Antibody mutations against the quinol monooxygenase YgiN

The target is bacterial YgiN: MLIVTGTIELDEDSVAPAREAARVMMEETRREDGCLTYEFAQVIGTETRFRIYEEWRDRAALEAHFATPHMATFRAALAGLNVVSRRLVTISDGRIEPL

The starting binder is an antibody Fv, its heavy (HC) and light (LC) chains each numbered sequentially: VH: QVQLVQSGAEVKKPGSSVKVSCKASGYTFKKLDLNWVRQAPGQGLEWMGRILAYSVLIDYNGKFKGRVTITADKSTSTAYMELSSLRSEDTAVYYCARLFPSAKGSSYWGQGTLVTVSS VL: DIVMTQTPLSLPVTPGEPASISCRSSKSLLDYFGIQYVYWYLQKPGQSPQLLIYQTSKRASGVPDRFSGSGSGTDFTLKISRVEAEDVGVYYCAQSYNVVATFGGGTKVEIK

The predicted pose of the binder on its target:
Amino acid sequence: MLIVTGTIELDEDSVAPAREAARVMMEETRREDGCLTYEFAQVIGTETRFRIYEEWRDRAALEAHFATPHMATFRAALAGLNVVSRRLVTISDGRIEPL
Amino acid sequence: QVQLVQSGAEVKKPGSSVKVSCKASGYTFKKLDLNWVRQAPGQGLEWMGRILAYSVLIDYNGKFKGRVTITADKSTSTAYMELSSLRSEDTAVYYCARLFPSAKGSSYWGQGTLVTVSS
Amino acid sequence: DIVMTQTPLSLPVTPGEPASISCRSSKSLLDYFGIQYVYWYLQKPGQSPQLLIYQTSKRASGVPDRFSGSGSGTDFTLKISRVEAEDVGVYYCAQSYNVVATFGGGTKVEIK
């Protein structure tokens, strides 16, 4: 199981269009066979910071995700916006246990 | 129009500190995304760190993390960079800049602040 | 840190002729979403740097169309289709793949 997580910062004018693009992206991505969890969340107490959290069955599922039409649409939307900061990581070999 | 206006040139002794100011005008505090970049005489550009005032995030180049302090004052739309324990190799022009453009493809650099470190 | 290796270090040009500057990164600059945050700056003599190109190939506001950027992965190029006298100065590539930004070493363009 592979986790992709981190934060994205936007300028103020990019927030509304980014939220709409992200809504569509989440809907389409959750239909992918290898997608276990896919969430874009606005950070409480901020106007412009978003948390990304994704769980993928394996790296092959993640690589297939990059080739989808909805990823291409999302990429085009982000390229037209002011994404001020990006800090994303992958986490592999993690063991998930109930808390 | 967006402008970044920096404080004036300074001459400092080794071991002291310098605090350079950068006042932004023409846009609001929420868009204050400022980077500090220095250029030693005859040398290239070196990124020192940045402040994202609307998210209160500060990031440093690890080379400078122990000596550089970046702050901002929302009420005056001014960012500050303080470099401590100055050495002769810190002699440089220090720029504040919005390195990364807005959606309109604009970036802005301050006029530069010469800091000379000599005995 | 991502190293940006810029060539040539010096580029004498004749006005009206094309010029090309290369920048190579130590790792792929294609981010998670497939966007490349590569920038080109020009520092004219006695001035602060100014942005020419962002996102590898997009011209900044007010930049003439004789400037173009291209590249993918680790190899990036700035081209000037016809050099003019006001184009002299030092050109820097830069990247912001993640938080830490880094600059190339610079290319001095001058009229020969």
């Amino acid at each position: 199981m592979l986790i992709v997580t981190g934060t994205i910062e936007l300028d103020e004018d990019s927030v509304a269009p980014a939220r709409e693009a992200a809504r569509v992206m989440m809907e389409e991505t959750r239909r992918e066979d290898g997608c276990l969890t896919y969430e874009f969340a606005q950070v409480i107490g901020t106007e412009t910071r978003f948390r990304i959290y994704e769980e993928w069955r394996d790296r092959a599922a993640l690589e297939a995700h990059f080739a989808t039409p909805h990823m291409a649409t999302f990429r085009a939307a982000l390229a037209g916006l002011n994404v001020v900061s990006r800090r994303l990581v992958t986490i592999s070999d993690g063991r998930i246990e109930p808390l | 129009q967006v402008q970044l206006v920096q404080s004036g040139a300074e001459v400092k002794k080794p071991g002291s500190s310098v605090k350079v100011s950068c006042k932004a005008s023409g846009y609001t505090f929420k868009k204050l995304d400022l980077n500090w970049v220095r250029q030693a005489p005859g040398q290239g550009l070196e990124w020192m760190g940045r402040i994202l005032a609307y998210s209160v995030l500060i990031d440093y180049n690890g080379k400078f993390k122990g000596r550089v302090t970046i702050t901002a004052d929302k009420s005056t739309s001014t960012a500050y960079m303080e470099l401590s324990s100055l050495r002769s190799e810190d002699t440089a022009v220090y720029y504040c800049a919005r390195l990364f453009p807005s959606a309109k493809g604009s970036s802005y650099w301050g006029q530069g602040t010469l800091v000379t470190v000599s005995s | 840190d991502i190293v940006m290796t810029q060539t040539p270090l010096s580029l004498p040009v004749t006005p009206g002729e094309p010029a090309s500057i290369s920048c190579r990164s130590s790792k792929s600059l294609l981010d998670y979403f497939g966007i490349q945050y590569v920038y080109w700056y020009l520092q004219k003599p006695g001035q602060s740097p100014q942005l020419l190109i962002y996102q590898t190939s997009k011209r900044a506001s007010g930049v003439p169309d004789r400037f173009s950027g291209s590249g993918s992965g680790t190899d990036f190029t700035l081209k000037i289709s016809r050099v003019e006298a006001e184009d002299v100065g030092v050109y820097y590539c830069a990247q912001s793949y993640n938080v830490v930004a880094t600059f190339g070493g610079g290319t001095k363009v001058e009229i020969k």

All structures and binding effects here are computed rather than measured, and may be mistaken.

1. Does LC F33W cost us anything in binding to the target? No, it is predicted to gain binding. In CDR-L1, LC Phe33 rests against target Ile52, Phe74, Leu78 and Leu88, and its backbone hydrogen-bonds to Arg75. Tryptophan keeps all this and also reaches target Ile8, Met71 and Arg86, although HC Tyr54 loses touch with target Thr48. The larger ring probably fills this mostly hydrophobic pocket better. The variant becomes the reference, the design that the next round builds on.

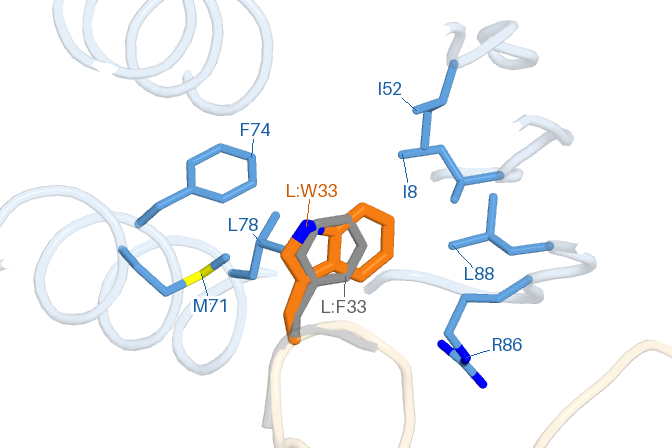
LC F33W among target Ile8, Ile52, Met71, Phe74, Leu78, Arg86 and Leu88, with the old side chain gray, the new one orange and target residues blue. In every panel, a dashed line is a polar contact in that particular model; the text follows the consensus of the predictions, so the two can differ.

2. Which direction does binding move with LC Y37V? Sharply downward, by prediction. LC Tyr37, in CDR-L1, lies against target Arg86, and an aromatic ring makes a good platform for arginine. Short, branched valine probably cannot give that support, but its complex is too uncertain for contacts to be read. Tyrosine stays.

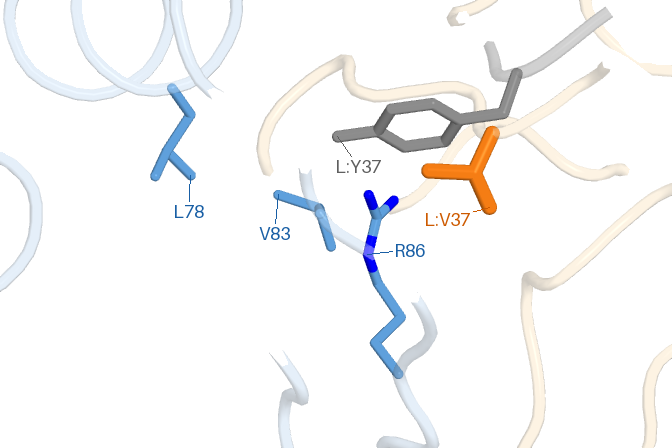
LC Y37V with target Leu78, Val83 and Arg86.

3. If I introduce HC F100L, does binding go down? No, it is expected to hold about steady. HC Phe100, in CDR-H3, has no lasting contact with the target. Leucine meets target Val84, and HC Tyr54 regains target Thr48, but these additions seem to be worth little. The reference is unchanged.

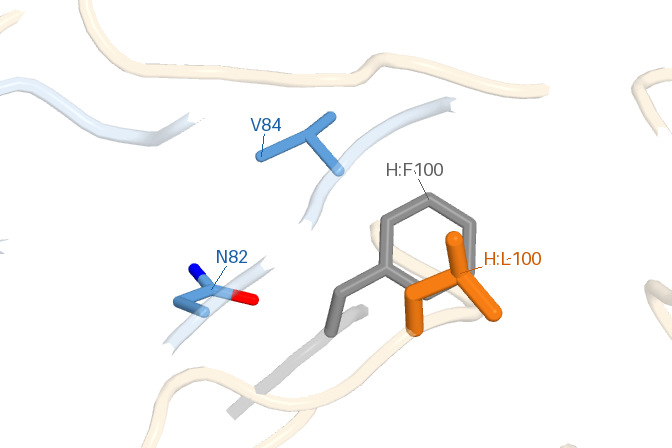
HC F100L with target Asn82 and Val84.

4. Does LC L30V confer improved recognition of the target? Yes, modelled recognition improves. Neither leucine nor valine at this CDR-L1 position touches the target consistently, so contacts do not explain the gain. The smaller side chain might help settle the loop that carries LC Trp33. The mutation joins LC F33W in the reference.

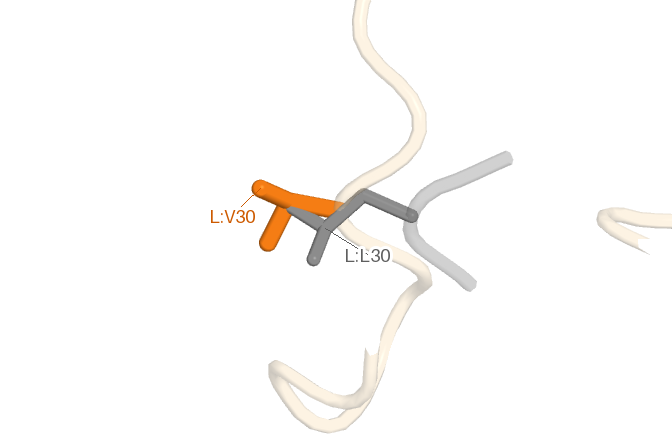
LC L30V, with no target residue near enough to be drawn.

5. If the LC G34S variant were made, would it lose grip on the target? Yes, its predicted grip would loosen greatly. LC Gly34, in CDR-L1, only grazes target Arg75. Serine presses against that residue, and LC Asp31 meets target Arg86. However, LC Ile35 comes away from target Arg75 and Ala79, and HC Leu52 from target Glu9. The loop may need glycine's small size or backbone freedom to seat its neighbors, and glycine stays.

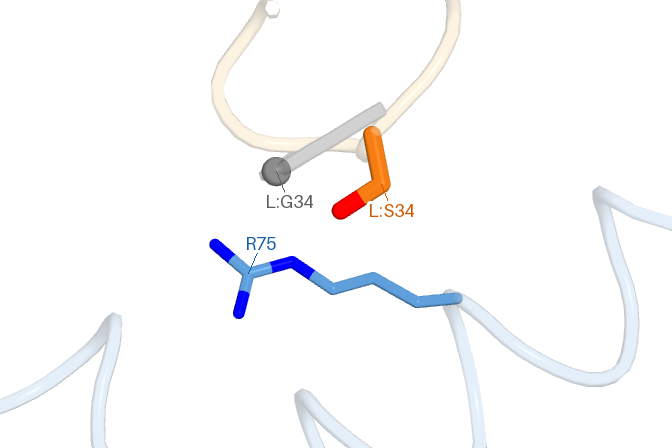
LC G34S with target Arg75.

6. How does HC L52M affect the binder's affinity for the target? Computed affinity decreases. HC Leu52, in CDR-H2, nestles against target Glu9 and Val84, whereas methionine finds no stable partner. The loss of those contacts with nothing in return is the likely cause. The reference keeps leucine.

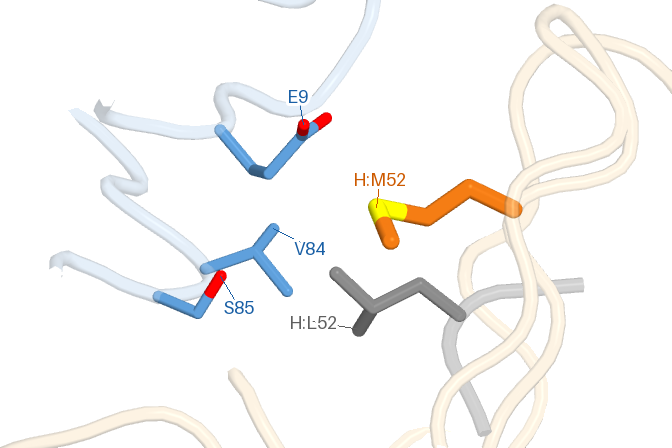
HC L52M with target Glu9, Val84 and Ser85.

7. Does LC Y37Q cost us anything in binding? Yes, a great deal of predicted binding is lost. Glutamine still lies against target Arg86, as tyrosine does, but the backbone of LC Ser96 loses its hydrogen bond to that arginine. Together with the valine result, this suggests that touching Arg86 is not enough and that the ring helps position it. The mutation is dropped.

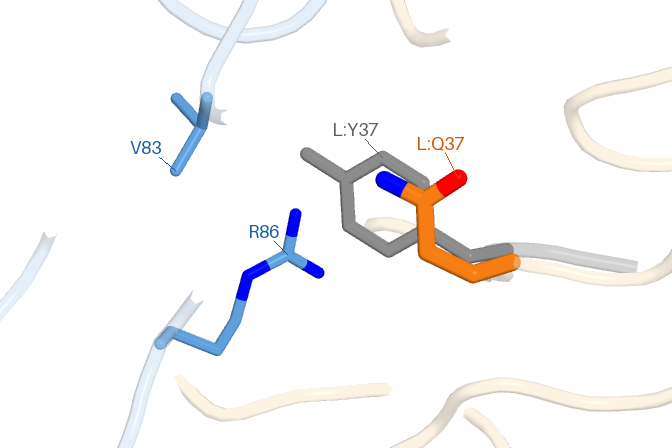
LC Y37Q with target Val83 and Arg86.

8. Which way does binding move with HC S55P? Nowhere much, as the prediction stays about flat. HC Ser55, in CDR-H2, only brushes target Glu9 and Arg49 in the current reference. Proline sits more closely against both and adds target Thr46. Nonpolar contact with these polar residues apparently earns little, and serine stays.

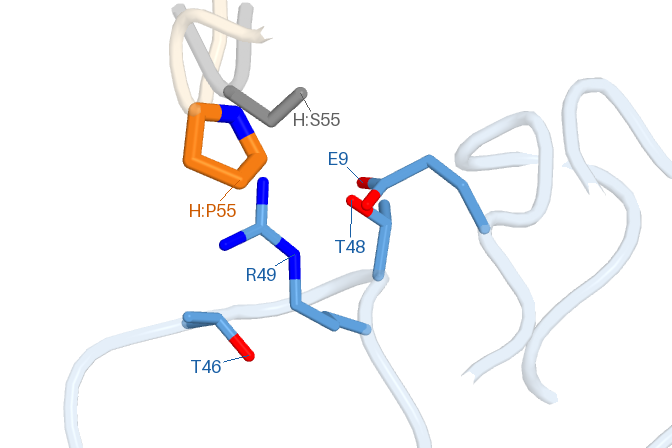
HC S55P with target Glu9, Thr46, Thr48 and Arg49.

9. So if I introduce LC S96E, does binding drop? No, modelled binding is roughly unchanged. In CDR-L3, LC Ser96 hydrogen-bonds to target Arg86 through its backbone. Glutamate keeps that bond and adds a salt bridge to the same arginine, while HC Leu52 loses target Glu9. The cost of stripping water from the charges may cancel the benefit of pairing them. The mutation is not kept.

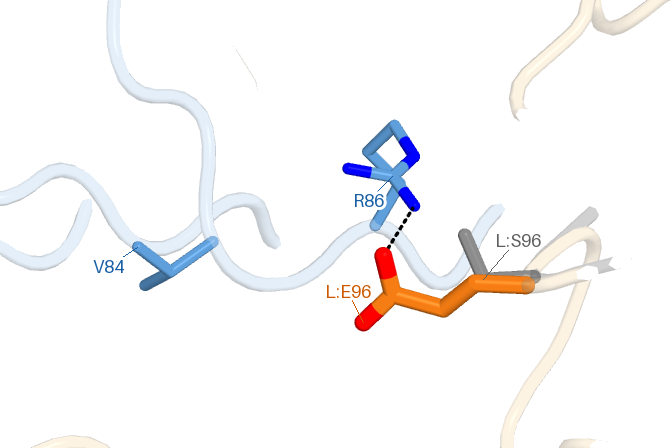
LC S96E with target Val84 and Arg86.

10. Does HC Y54K improve recognition of the target? No, predicted recognition is essentially unaffected. HC Tyr54, in CDR-H2, leans on target Thr48 in this comparison. Lysine instead lies along target Glu47 and forms salt bridges with it and Glu12. A positive charge suits this acidic patch, but the exchange looks like an even one, and tyrosine remains.

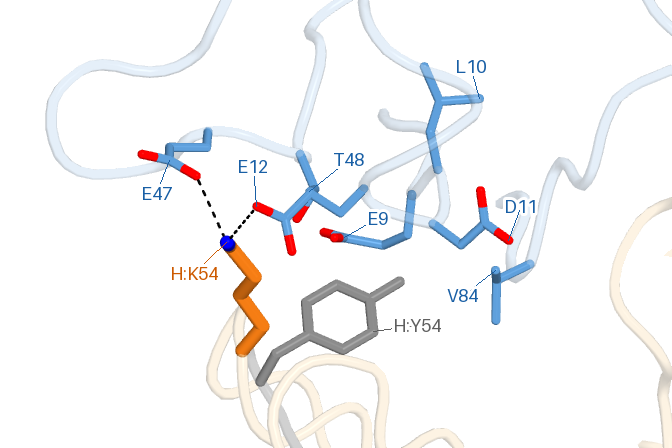
HC Y54K with nearby target residues, including Glu12, Glu47 and Thr48.

11. Would the HC K31R variant lose grip on the target? No, its grip is expected to stay much the same. HC Lys31, in CDR-H1, touches target Glu12 and forms a salt bridge with Asp13. Arginine keeps the Glu12 contact but loses the bridge, which suggests that this pairing contributes little. The reference retains lysine.

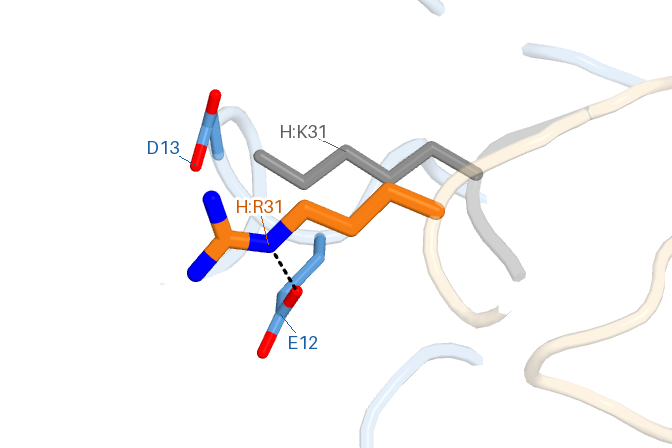
HC K31R with target Glu12 and Asp13.

12. What is the effect of LC Y37N on affinity? Predicted affinity falls steeply. Asparagine scarcely reaches target Arg86, which tyrosine supports, and LC Ile35 loses its contact with target Arg75. As with valine and glutamine, a smaller, nonaromatic side chain seems unable to do the ring's job. Tyrosine stays.

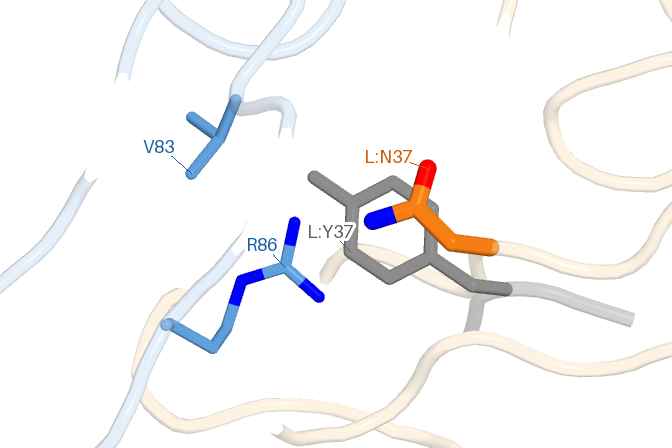
LC Y37N with target Val83 and Arg86.

13. Does LC S96N cost us any binding? No, computed binding rises. Asparagine preserves serine's backbone hydrogen bond to target Arg86 and adds a hydrogen bond to the backbone of target Val84. Elsewhere, HC Lys30, Lys31 and Leu57 settle against target Glu12, Asp13 and Val84 respectively, while HC Leu52 leaves target Glu9. The neutral amide may suit the backbone of this target strand, which neither serine nor glutamate bonds to at Val84. The mutation enters the reference.

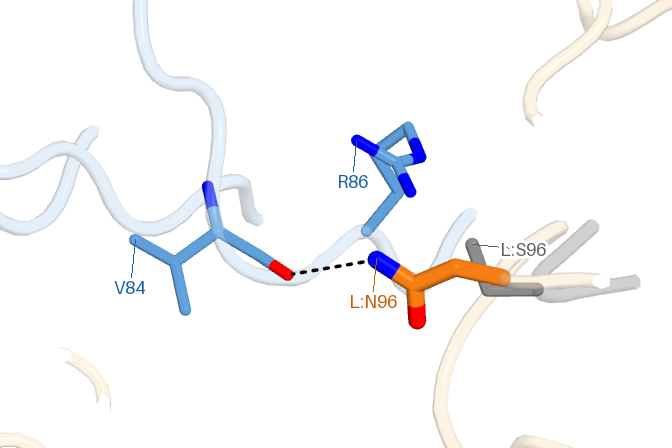
LC S96N with target Val84 and Arg86.

14. Which direction does binding move with HC L52K? It stays about level in the prediction. HC Leu52 now rests on target Asp11. Lysine instead lies against target Glu9 and forms a salt bridge with Glu12, and HC Val56 gains target Arg49. In exchange, HC Lys30 no longer nestles against target Glu12, HC Leu57 leaves target Val84, and HC Ser55 loses a hydrogen bond to target Thr48. Unlike methionine, lysine seems to repay what it disrupts, but no more, so leucine stays.

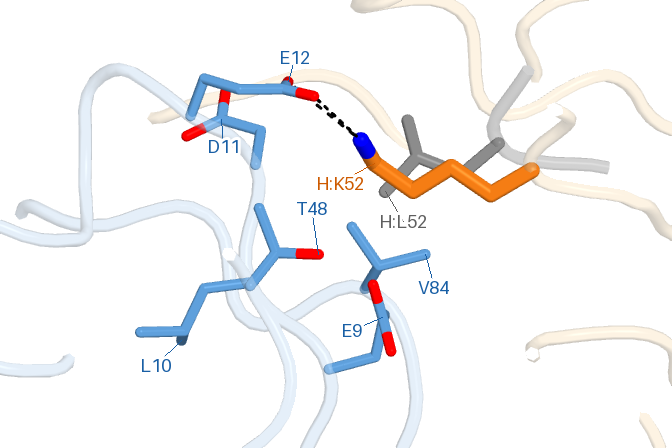
HC L52K with nearby target residues, including Glu9, Asp11 and Glu12.

15. If I introduce LC N98Q, does binding go down? No, it is predicted to hold about steady. LC Asn98, in CDR-L3, shares a backbone-to-backbone hydrogen bond with target Arg86. Glutamine bonds to the backbone of target Leu88 instead, LC Val99 takes over the Arg86 pairing, and HC Ser55 loses its bond to target Thr48. The bonds appear to be rearranged without net gain, and asparagine remains.

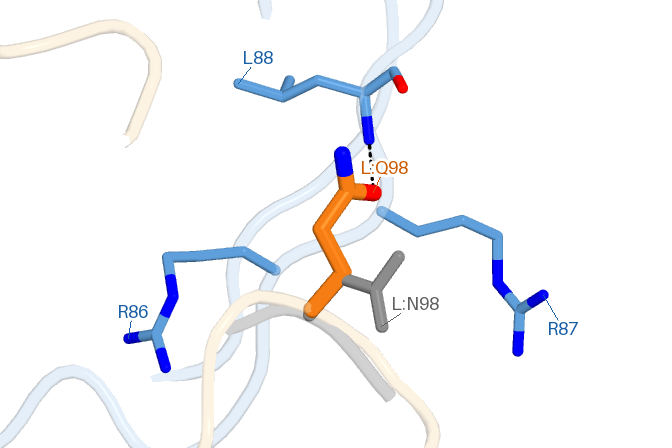
LC N98Q with target Arg86, Arg87 and Leu88.

The best design overall carries LC L30V, F33W and S96N. It is predicted to bind far better than the starting antibody, and its interface is modelled with confidence.

Its sequence is: VH: QVQLVQSGAEVKKPGSSVKVSCKASGYTFKKLDLNWVRQAPGQGLEWMGRILAYSVLIDYNGKFKGRVTITADKSTSTAYMELSSLRSEDTAVYYCARLFPSAKGSSYWGQGTLVTVSS VL: DIVMTQTPLSLPVTPGEPASISCRSSKSLVDYWGIQYVYWYLQKPGQSPQLLIYQTSKRASGVPDRFSGSGSGTDFTLKISRVEAEDVGVYYCAQNYNVVATFGGGTKVEIK

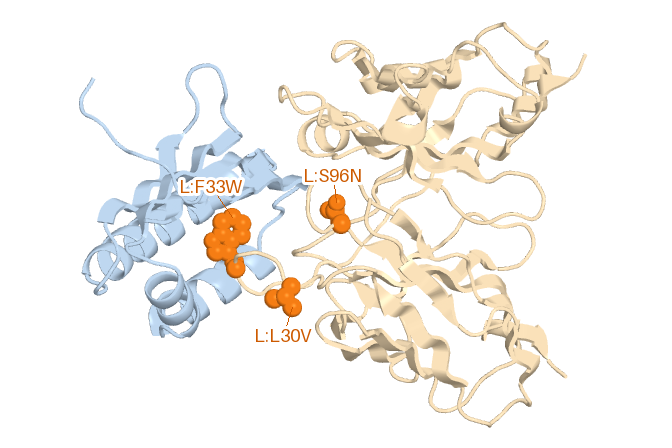
The final complex, with the target pale blue, the binder pale orange and the side chains that differ from the start as orange spheres.

What does this target want from a binder? The predictions favor large aromatic side chains in CDR-L1: tryptophan at LC 33 for the pocket around target Ile52, Phe74 and Leu78, and tyrosine at LC 37 against target Arg86. LC Tyr32 hydrogen-bonds to target Glu54 and touches Val4, Leu62, Phe66 and Leu88, while LC Ile35 covers target Arg75, Leu78 and Ala79, though neither position is varied here. Within the same loop, the predictions prefer glycine at LC 34 and valine at LC 30.

Along the target strand from Val84 to Arg87, they favor hydrogen bonds from CDR-L3, with asparagine at LC 96. The heavy chain meets target Glu12 and Asp13 with HC Lys30 and Lys31, and target Arg87 with HC Asp59. It tolerates several mutations, but none improves predicted binding, and new salt bridges from either chain bring no net gain. The predictions argue most strongly against smaller, nonaromatic residues at LC 37 and serine at LC 34, and less strongly against methionine at HC 52.